Student: The target is the Transferrin-binding protein B C-lobe/N-lobe beta barrel domain-containing protein from a Gemmatimonadota bacterium: MTRTRFPLFSRAAALGLFFLTAGACGDDGPAGPGDDGFTANFTASVTGDVNTSMAGTAVFSTGTDPETGESAWVMYMTTGSDANQAFSSGENVAFFGLGAPEERAYVLEDITASEEFPDGGAAGWVLLFDGQTISGIFGSTGGTLTITSLSANRMDGTFTVTATGTIFDGQEATEGTVTVQGSFQATSGLFLVPFGG

The starting nanobody, numbered sequentially, is: QVQLQESGGGLVQPGGSLRLSCAASGSVSRIDGVGWYRQAPGKQREPVAISFGRIITDYAEPVKGRFTISRDNAQNKVYLQMNSLKPEDTAVYYCWLLVLRQLVLSWGQGTQVTVSS

Modelled complex:
């Protein structure tokens, strides 16, 4: 295929750590899956205009805007072997919202309809690569994220997200819709912290 | 369409400083994520710094304490202040941004940073 000169190092961003960071994660962040006896993981299936299965690592982060004091959280899941690859290759799903994360069900918002970050709710995206070339980018339009267990260094849950976006197939970009259903056991950590493969 | 233009690269001595800029143009909604990535010859690309919503800022371990990412949302610009530069920082530096409302992930064309005596 051909193009695009940029996607070879494509990356999506995610919202970071609140409480955070630090938090639980000082030197004890996910330094490697084996260090604390816990291995963060997720599994998911993608169906619809793209069909695939995912398994990999899950990390969550929270943060506070230093100017406004407003907080936010993100949880991301990647089939990549470490954080370096989460936004340049592999298959990736993420959720985010304002405030602190809570042990409850979140109704997933339409990410393309909102001028603002979800306040009290959540939204998500899906980012797919073929090698280091982006092959799909989708934003949530609905569904549910349920956080079933939450502590300073752990977030577990399940989700079903409906997402709409763009599929890149060689020289063509077409619109598509997928449903992603899965579960996760995430550890706290910074976006760029390596985790084992 | 969001287009990115990097500037500020160049040749600098070890211990020196550079400030990279990345300007976004086109029809740009709220920028949700921005970051810098680098690639040295023969090496895999690696993330350098990330800022999401001005709320999350994170740095790759080799640059912590030396590099600072910042952004000017009113002007749609992203910066990377690089201090105490080392020869191992030599690479092409790429900025990227994510606009979730538009479902756009865009990358710049890169700017060369060379740290050499």
């Amino acid at each position: 295929m051909t193009r695009t000169r940029f996607p070879l190092f494509s990356r999506a961003a995610a919202l970071g750590l609140f409480f955070l960071t630090a938090g639980a994660c000082g030197d004890d962040g996910p330094a490697g899956p084996g260090d604390d006896g816990f291995t963060a993981n997720f599994t998911a299936s993608v169906t619809g205009d793209v069909n695939t299965s995912m398994a990999g690592t899950a990390v969550f982060s929270t943060g506070t805007d230093p100017e406004t004091g407003e907080s936010a959280w993100v949880m991301y899941m990647t089939t990549g072997s470490d954080a370096n690859q989460a936004f340049s290759s592999g298959e990736n799903v993420a959720f985010f919202g304002l405030g602190a994360p809570e042990e409850r069900a979140y109704v997933l918002e339409d990410i393309t309809a909102s001028e603002e970050f979800p306040d009290g709710g959540a939204a998500g995206w899906v980012l797919l690569f073929d090698g280091q070339t982006i092959s799909g980018i989708f934003g949530s339009t609905g569904g549910t994220l349920t956080i079933t267990s939450l502590s300073a260094n752990r977030m577990d849950g399940t989700f079903t997200v409906t997402a709409t976006g763009t599929i890149f197939d060689g020289q063509e970009a077409t619109e598509g819709t997928v449903t992603v259903q899965g579960s996760f056991q995430a550890t706290s950590g910074l976006f760029l912290v390596p985790f084992g493969g | 369409q969001v287009q990115l233009q990097e500037s500020g690269g160049g040749l600098v001595q070890p211990g020196g400083s550079l400030r990279l800029s990345c300007a976004a143009s086109g029809s740009v909604s709220r920028i949700d994520g921005v970051g810098w990535y680098r690639q040295a010859p023969g090496k895999q690309r690696e993330p350098v710094a990330i800022s999401f919503g001005r709320i999350i800022t994170d740095y790759a371990e080799p640059v912590k304490g030396r590099f600072t990412i910042s952004r000017d949302n009113a002007q749609n610009k992203v910066y990377l202040q690089m201090n105490s530069l080392k020869p191992e920082d030599t690479a092409v530096y790429y900025c990227w941004l994510l606009v979730l409302r538009q479902l756009v992930l865009s990358w710049g064309q890169g700017t060369q940073v060379t740290v050499s005596s």

Tutor: All structures and mutation effects here are computed predictions, not measurements.

Student: Should I prioritize Arg30→Met/Asp58→Ser when choosing which binders to make?

Tutor: No, predicted binding falls. In CDR1, Arg30 hydrogen-bonds to the backbone of target Glu115, whereas methionine finds no lasting partner. In CDR2, Asp58 lies against target Leu190 and Leu192, while serine only grazes that segment. The pose shifts, and either loss could be responsible.

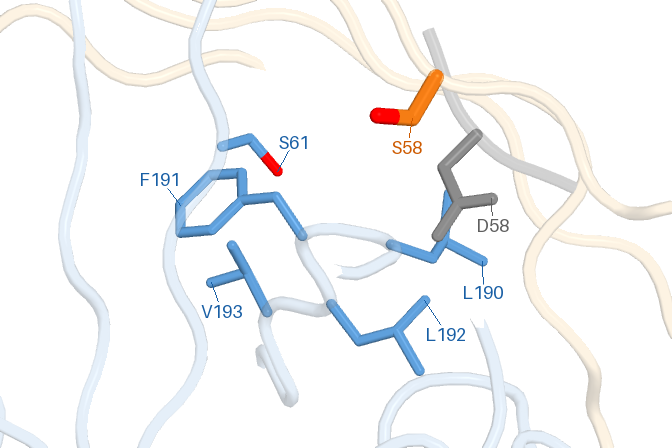
Asp58→Ser near target Leu190, Phe191 and Leu192, with the old side chain gray, the new orange and target residues blue. Throughout, dashed lines are the polar contacts of just the one model drawn; the text counts only contacts that most of the models share.

Student: Is Arg30→Glu/Ile50→Leu/Leu98→Val favourable or unfavourable?

Tutor: Strongly unfavourable, by prediction. Reversing the charge at binder position 30 loses the target's Glu115–Phe117 stretch, plausibly through repulsion by its glutamates. Leu50 still touches target Phe191 and Val98 reaches target Trp125, but the pose moves.

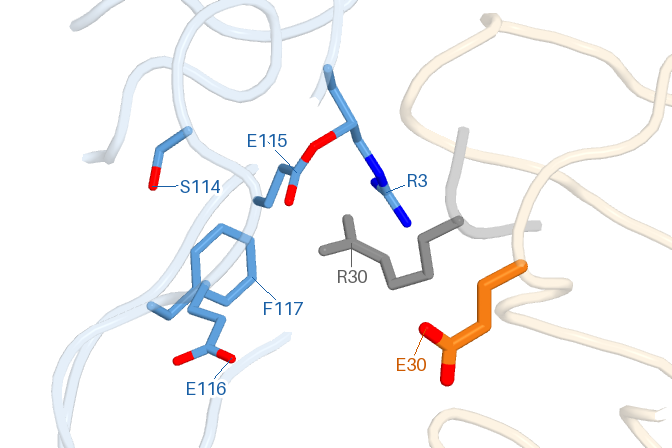
Arg30→Glu with target Arg3, Glu115, Glu116 and Phe117.

Student: Should I expect Asp58→Asn/Tyr59→Gly/Leu105→Gly to leave binding intact?

Tutor: No, expect it to be much worse. No reliable pose emerges, so the new contacts are unknown. The glycines may loosen the binder's backbone, and one removes Leu105's hydrophobic contact with target Leu127.

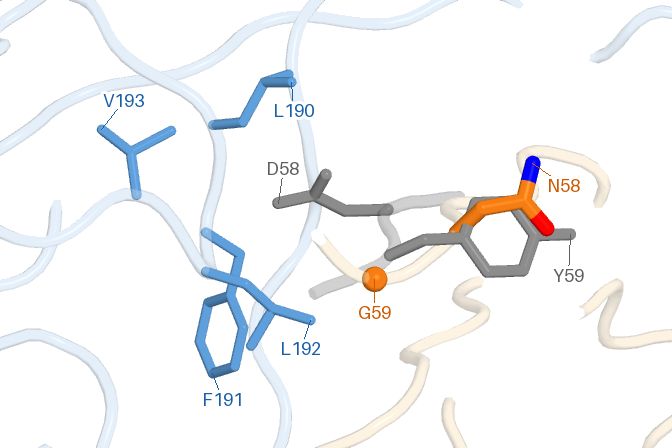
Asp58→Asn/Tyr59→Gly laid onto the earlier pose, beside target Leu190 to Val193.

Student: Does Leu103→Pro/Leu105→Phe deserve priority?

Tutor: Yes, predicted binding rises, making this the running best. In CDR3, Leu105 touches only target Leu127, while phenylalanine also reaches Phe87, Ile134 and Ile137, apparently filling a hydrophobic patch better. Pro103 keeps target Ile137 and Phe138, trades Thr112 for Gly165, and may stiffen the loop. The two share the credit.

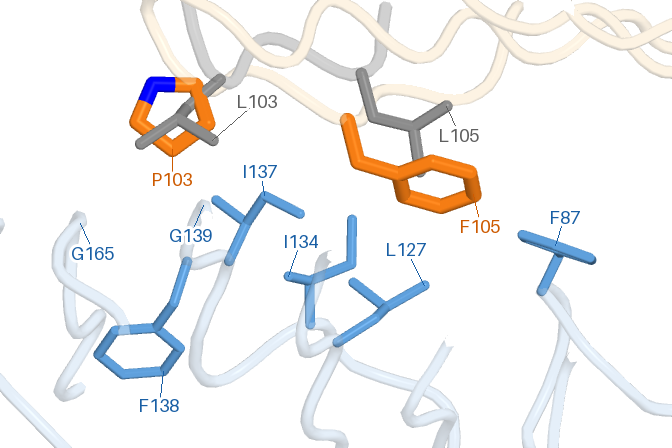
Leu103→Pro/Leu105→Phe among target Phe87, Leu127, Ile134, Ile137 and Phe138.

Student: On that background, is Gly33→Ala/Gly53→Ile/Ile56→Val favourable?

Tutor: Favourable, as modelled, and all three mutations join the running best. Gly53 offers no side chain, whereas isoleucine nestles against target Ala72, Val74, Phe96 and Phe117. Val56 retains isoleucine's contacts with target Ala72 to Val74 and adds Ser61 and Thr62. Ala33 merely brushes target Trp125. Covering more nonpolar surface probably helps, though no mutation is tested alone.

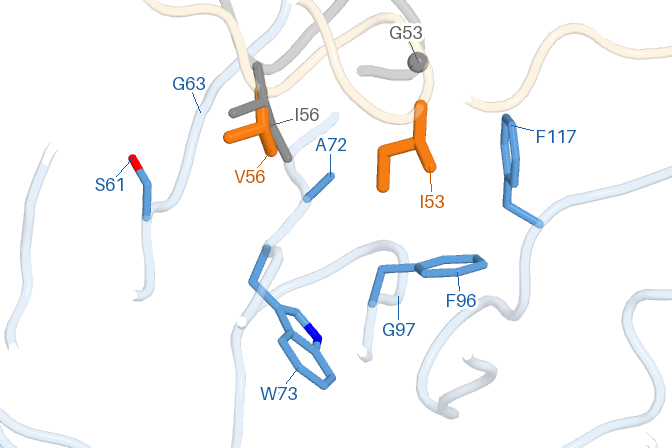
Ile56→Val/Gly53→Ile with target Ser61, Ala72, Trp73, Phe96 and Phe117.

Student: Would Phe52→Trp/Leu100→Asp/Pro103→Phe change binding?

Tutor: Yes, the prediction is far worse, with a shifted pose. Binder Leu100 sits among target Phe96, Ile111 and Trp125, a greasy site ill suited to a charge, and aspartate loses all three. The bulkier Trp52 gives up target Phe87 and Phe191, while Phe103 keeps Ile137.

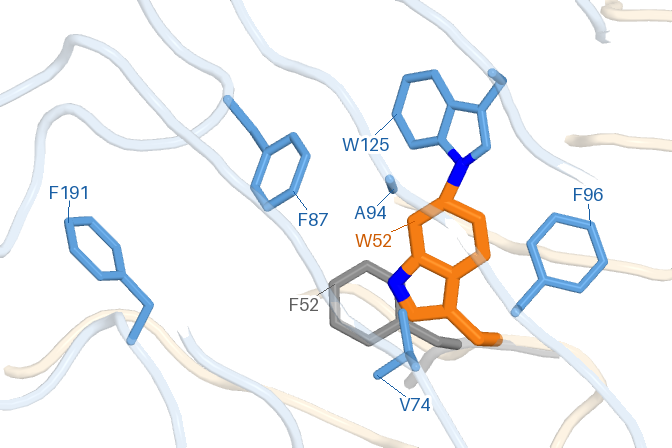
Phe52→Trp with target Val74, Phe87, Phe96, Trp125 and Phe191.

Student: Should I prioritize Ile53→Val/Asp58→Trp/Phe105→Lys?

Tutor: No, predicted binding drops sharply and the binder docks differently. Lys105 leaves phenylalanine's hydrophobic patch for target Thr112. Trp58 lacks the hydrogen bonds that Asp58 makes to the backbone of target Phe191 and Leu192, and Val53 retains only target Phe96.

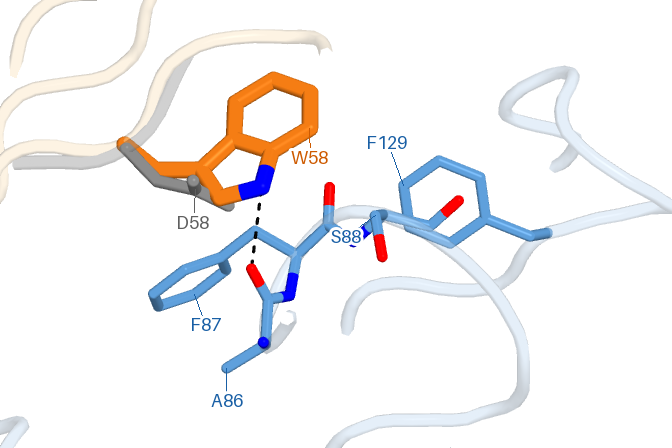
Asp58→Trp near target Phe87 and Ser88, with the old binder laid onto the new pose.

Student: Is Phe52→Val/Pro103→Phe favourable or unfavourable?

Tutor: Neither; it looks neutral in the prediction, so the running best stays. Val52 loses target Phe87 but holds Val74, Trp125 and Phe191, so a ring seems dispensable there. Phe103 still meets target Thr166. Its tolerance here points to Asp100 or Trp52 as the earlier problem.

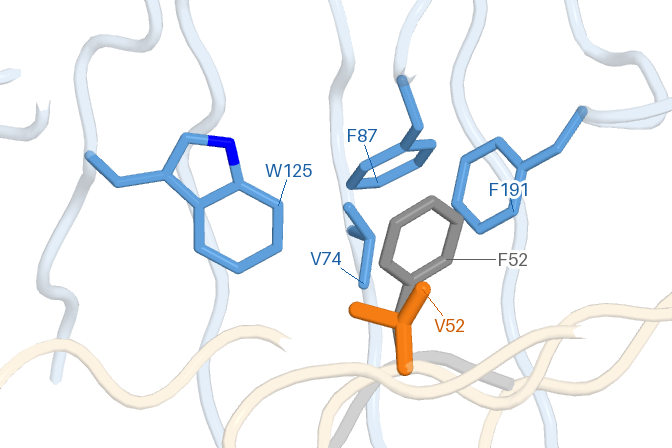
Phe52→Val with target Val74, Phe87, Trp125 and Phe191.

Student: Does Arg54→Thr/Leu98→Lys leave binding intact?

Tutor: No, it is predicted to be much weaker. Thr54 cannot replace Arg54's salt bridge to target Glu70. Binder Leu98 rests on target Trp125, whereas lysine hydrogen-bonds to Thr166 in a different pose. Losing the ion pair and charging a nonpolar contact could both hurt.

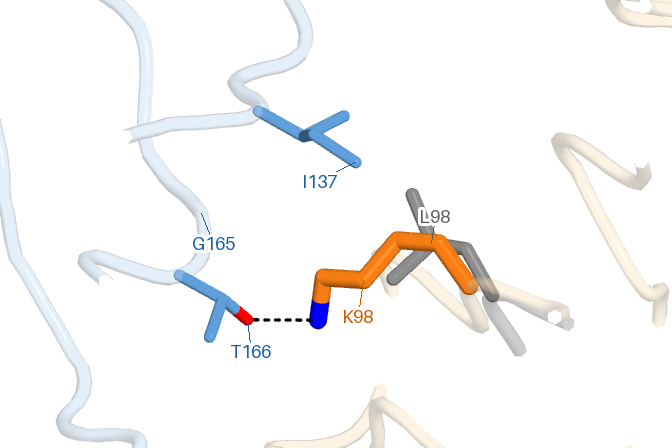
Leu98→Lys near target Gly165 and Thr166, with the old binder laid onto the new pose.

Student: Is Ile53→Val/Trp96→Met worth prioritizing?

Tutor: Not particularly; predicted binding is about the same, and neither is carried forward. Val53 loses target Val74 but keeps Ala72, Phe96 and Phe117. Met96 touches target Phe87 as tryptophan does. Smaller hydrophobic residues seem adequate, so Val53 probably does not explain the earlier drop.

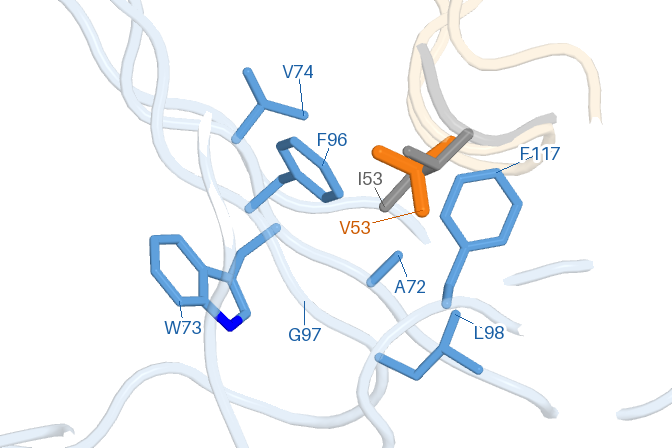
Ile53→Val with target Ala72, Val74, Phe96 and Phe117.

Student: Which way does Asp58→Trp/Leu98→Phe go?

Tutor: It is computed to be very unfavourable, with a different pose. Trp58 touches target Phe191 and Leu192 without aspartate's hydrogen bonds, and Phe98 meets target Ile137 instead of Trp125. The rings may be too bulky for the original fit.

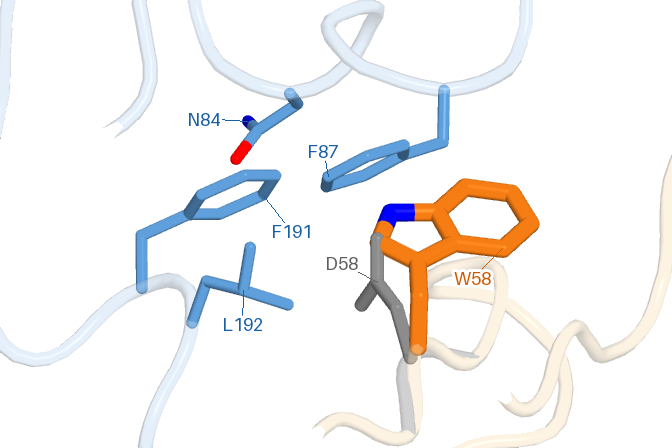
Asp58→Trp near target Phe87, Phe191 and Leu192, with the old binder laid onto the new pose.

Student: Should I expect Phe52→Ile/Pro103→Tyr/Phe105→Tyr to alter binding?

Tutor: Expect it to stay intact, with no change of running best. Ile52 preserves phenylalanine's contacts, and Tyr103 stays by target Thr166. Tyr105 loses target Leu127 but keeps Phe129, Ile134 and Ile137 and hydrogen-bonds to the Phe87 backbone, which may compensate.

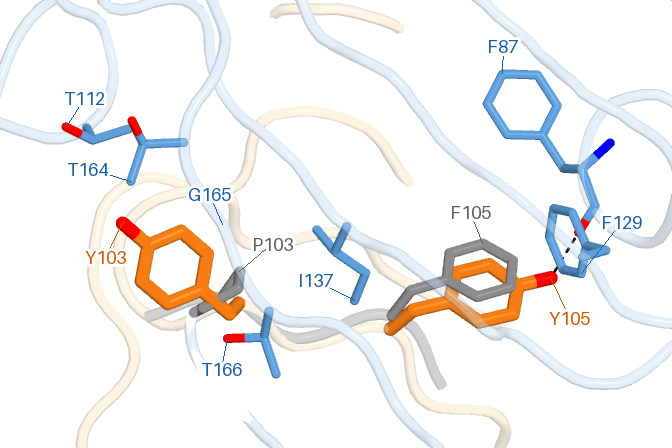
Phe105→Tyr/Pro103→Tyr with target Phe87, Phe129, Ile137, Gly165 and Thr166.

Student: Should Asp58→Phe/Trp96→Gln be a priority?

Tutor: No, modelled binding falls steeply and the pose slips. Phe58 touches target Val74 and Leu192 but forfeits the backbone hydrogen bonds. Polar Gln96 loses target Phe87, which both tryptophan and methionine reach.

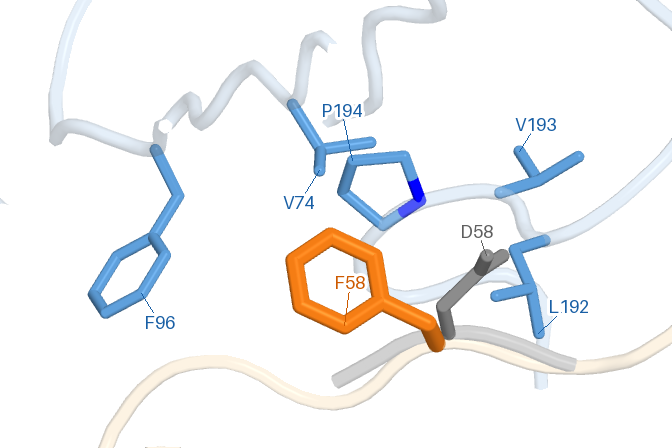
Asp58→Phe near target Val74 and Leu192, with the old binder laid onto the new pose.

Student: Is Asp32→Glu/Ile53→Arg favourable?

Tutor: It is predicted to be highly unfavourable. The binder repositions, with Glu32 touching target Ile111 instead of Phe117. Arg53 abandons target Ala72, Val74 and Phe96 and hydrogen-bonds to the Ile111 and Ser114 backbones. A long, charged side chain probably cannot occupy isoleucine's nonpolar site.

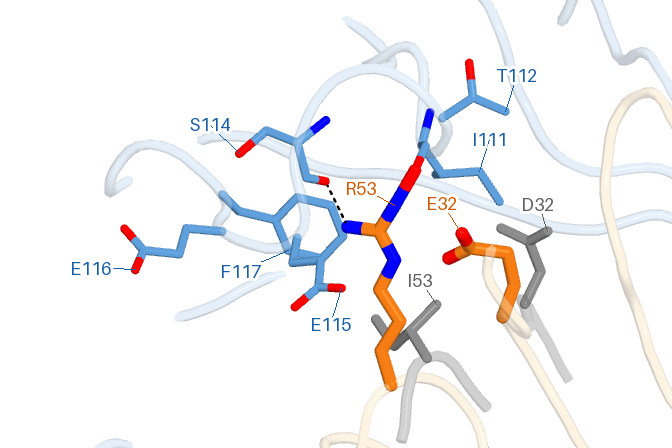
Ile53→Arg/Asp32→Glu near target Ile111, Ser114 and Phe117, with the old binder laid onto the new pose.

Student: Would Ile55→Ser/Leu98→Lys preserve binding?

Tutor: No, expect a large loss; the variant has no dependable pose to inspect. Binder Ile55 covers target Gly63, Thr64 and Glu70 to Ala72, which little serine presumably cannot match. Lysine again replaces the leucine facing target Trp125.

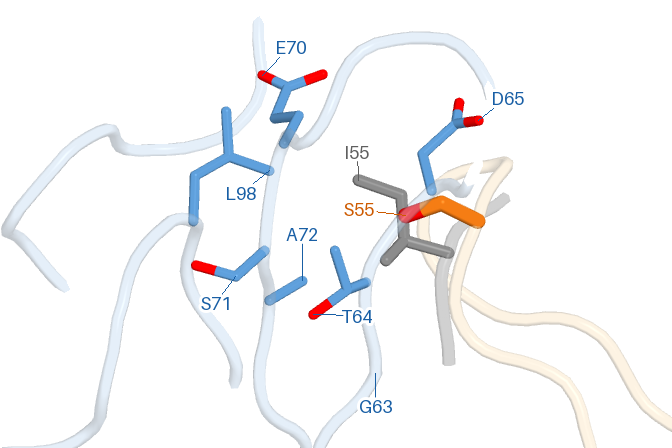
Ile55→Ser laid onto the earlier pose, beside target Gly63, Thr64, Glu70 and Ala72.

Student: Which design comes out best?

Tutor: The one carrying Gly33→Ala/Gly53→Ile/Ile56→Val/Leu103→Pro/Leu105→Phe, which has a confidently modelled interface and better predicted binding than the start: QVQLQESGGGLVQPGGSLRLSCAASGSVSRIDAVGWYRQAPGKQREPVAISFIRIVTDYAEPVKGRFTISRDNAQNKVYLQMNSLKPEDTAVYYCWLLVLRQPVFSWGQGTQVTVSS

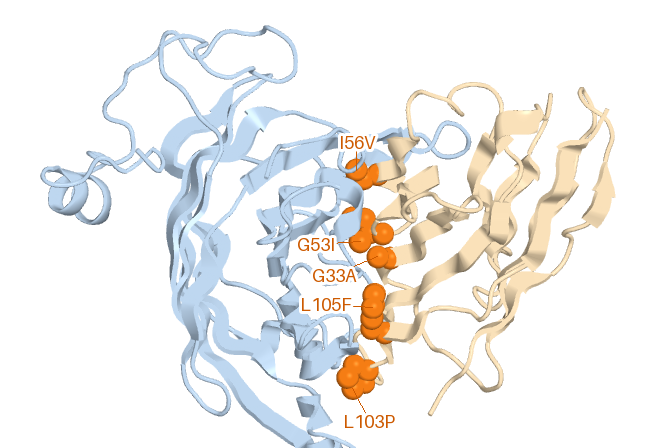
The final complex, with the target pale blue, the binder pale orange and side chains that differ from the start as orange spheres.

Student: What does this target want from a binder?

Tutor: The predictions favor broad hydrophobic coverage. That means isoleucine or valine at binder position 53 against target Phe96 and Phe117, and phenylalanine or tyrosine at 105 against target Phe129, Ile134 and Ile137. Binder Ile55 and Val56 cover the strands around target Ala72, while Leu98 and Leu100 meet target Trp125. Binder position 52 accepts phenylalanine, isoleucine or valine, 96 accepts tryptophan or methionine, and 103 accepts proline or an aromatic ring.

They also favor keeping the binder's polar anchors: Arg30 by the target's loop around Ser114, Arg54 opposite target Glu70, and Asp58 at the backbone of target Phe191 and Leu192. Every variant replacing Asp58 fares worse, as does every one putting a charge at 53, 98, 100 or 105. Those substitutions are best avoided, though each comes with other mutations, so its individual cost is an inference.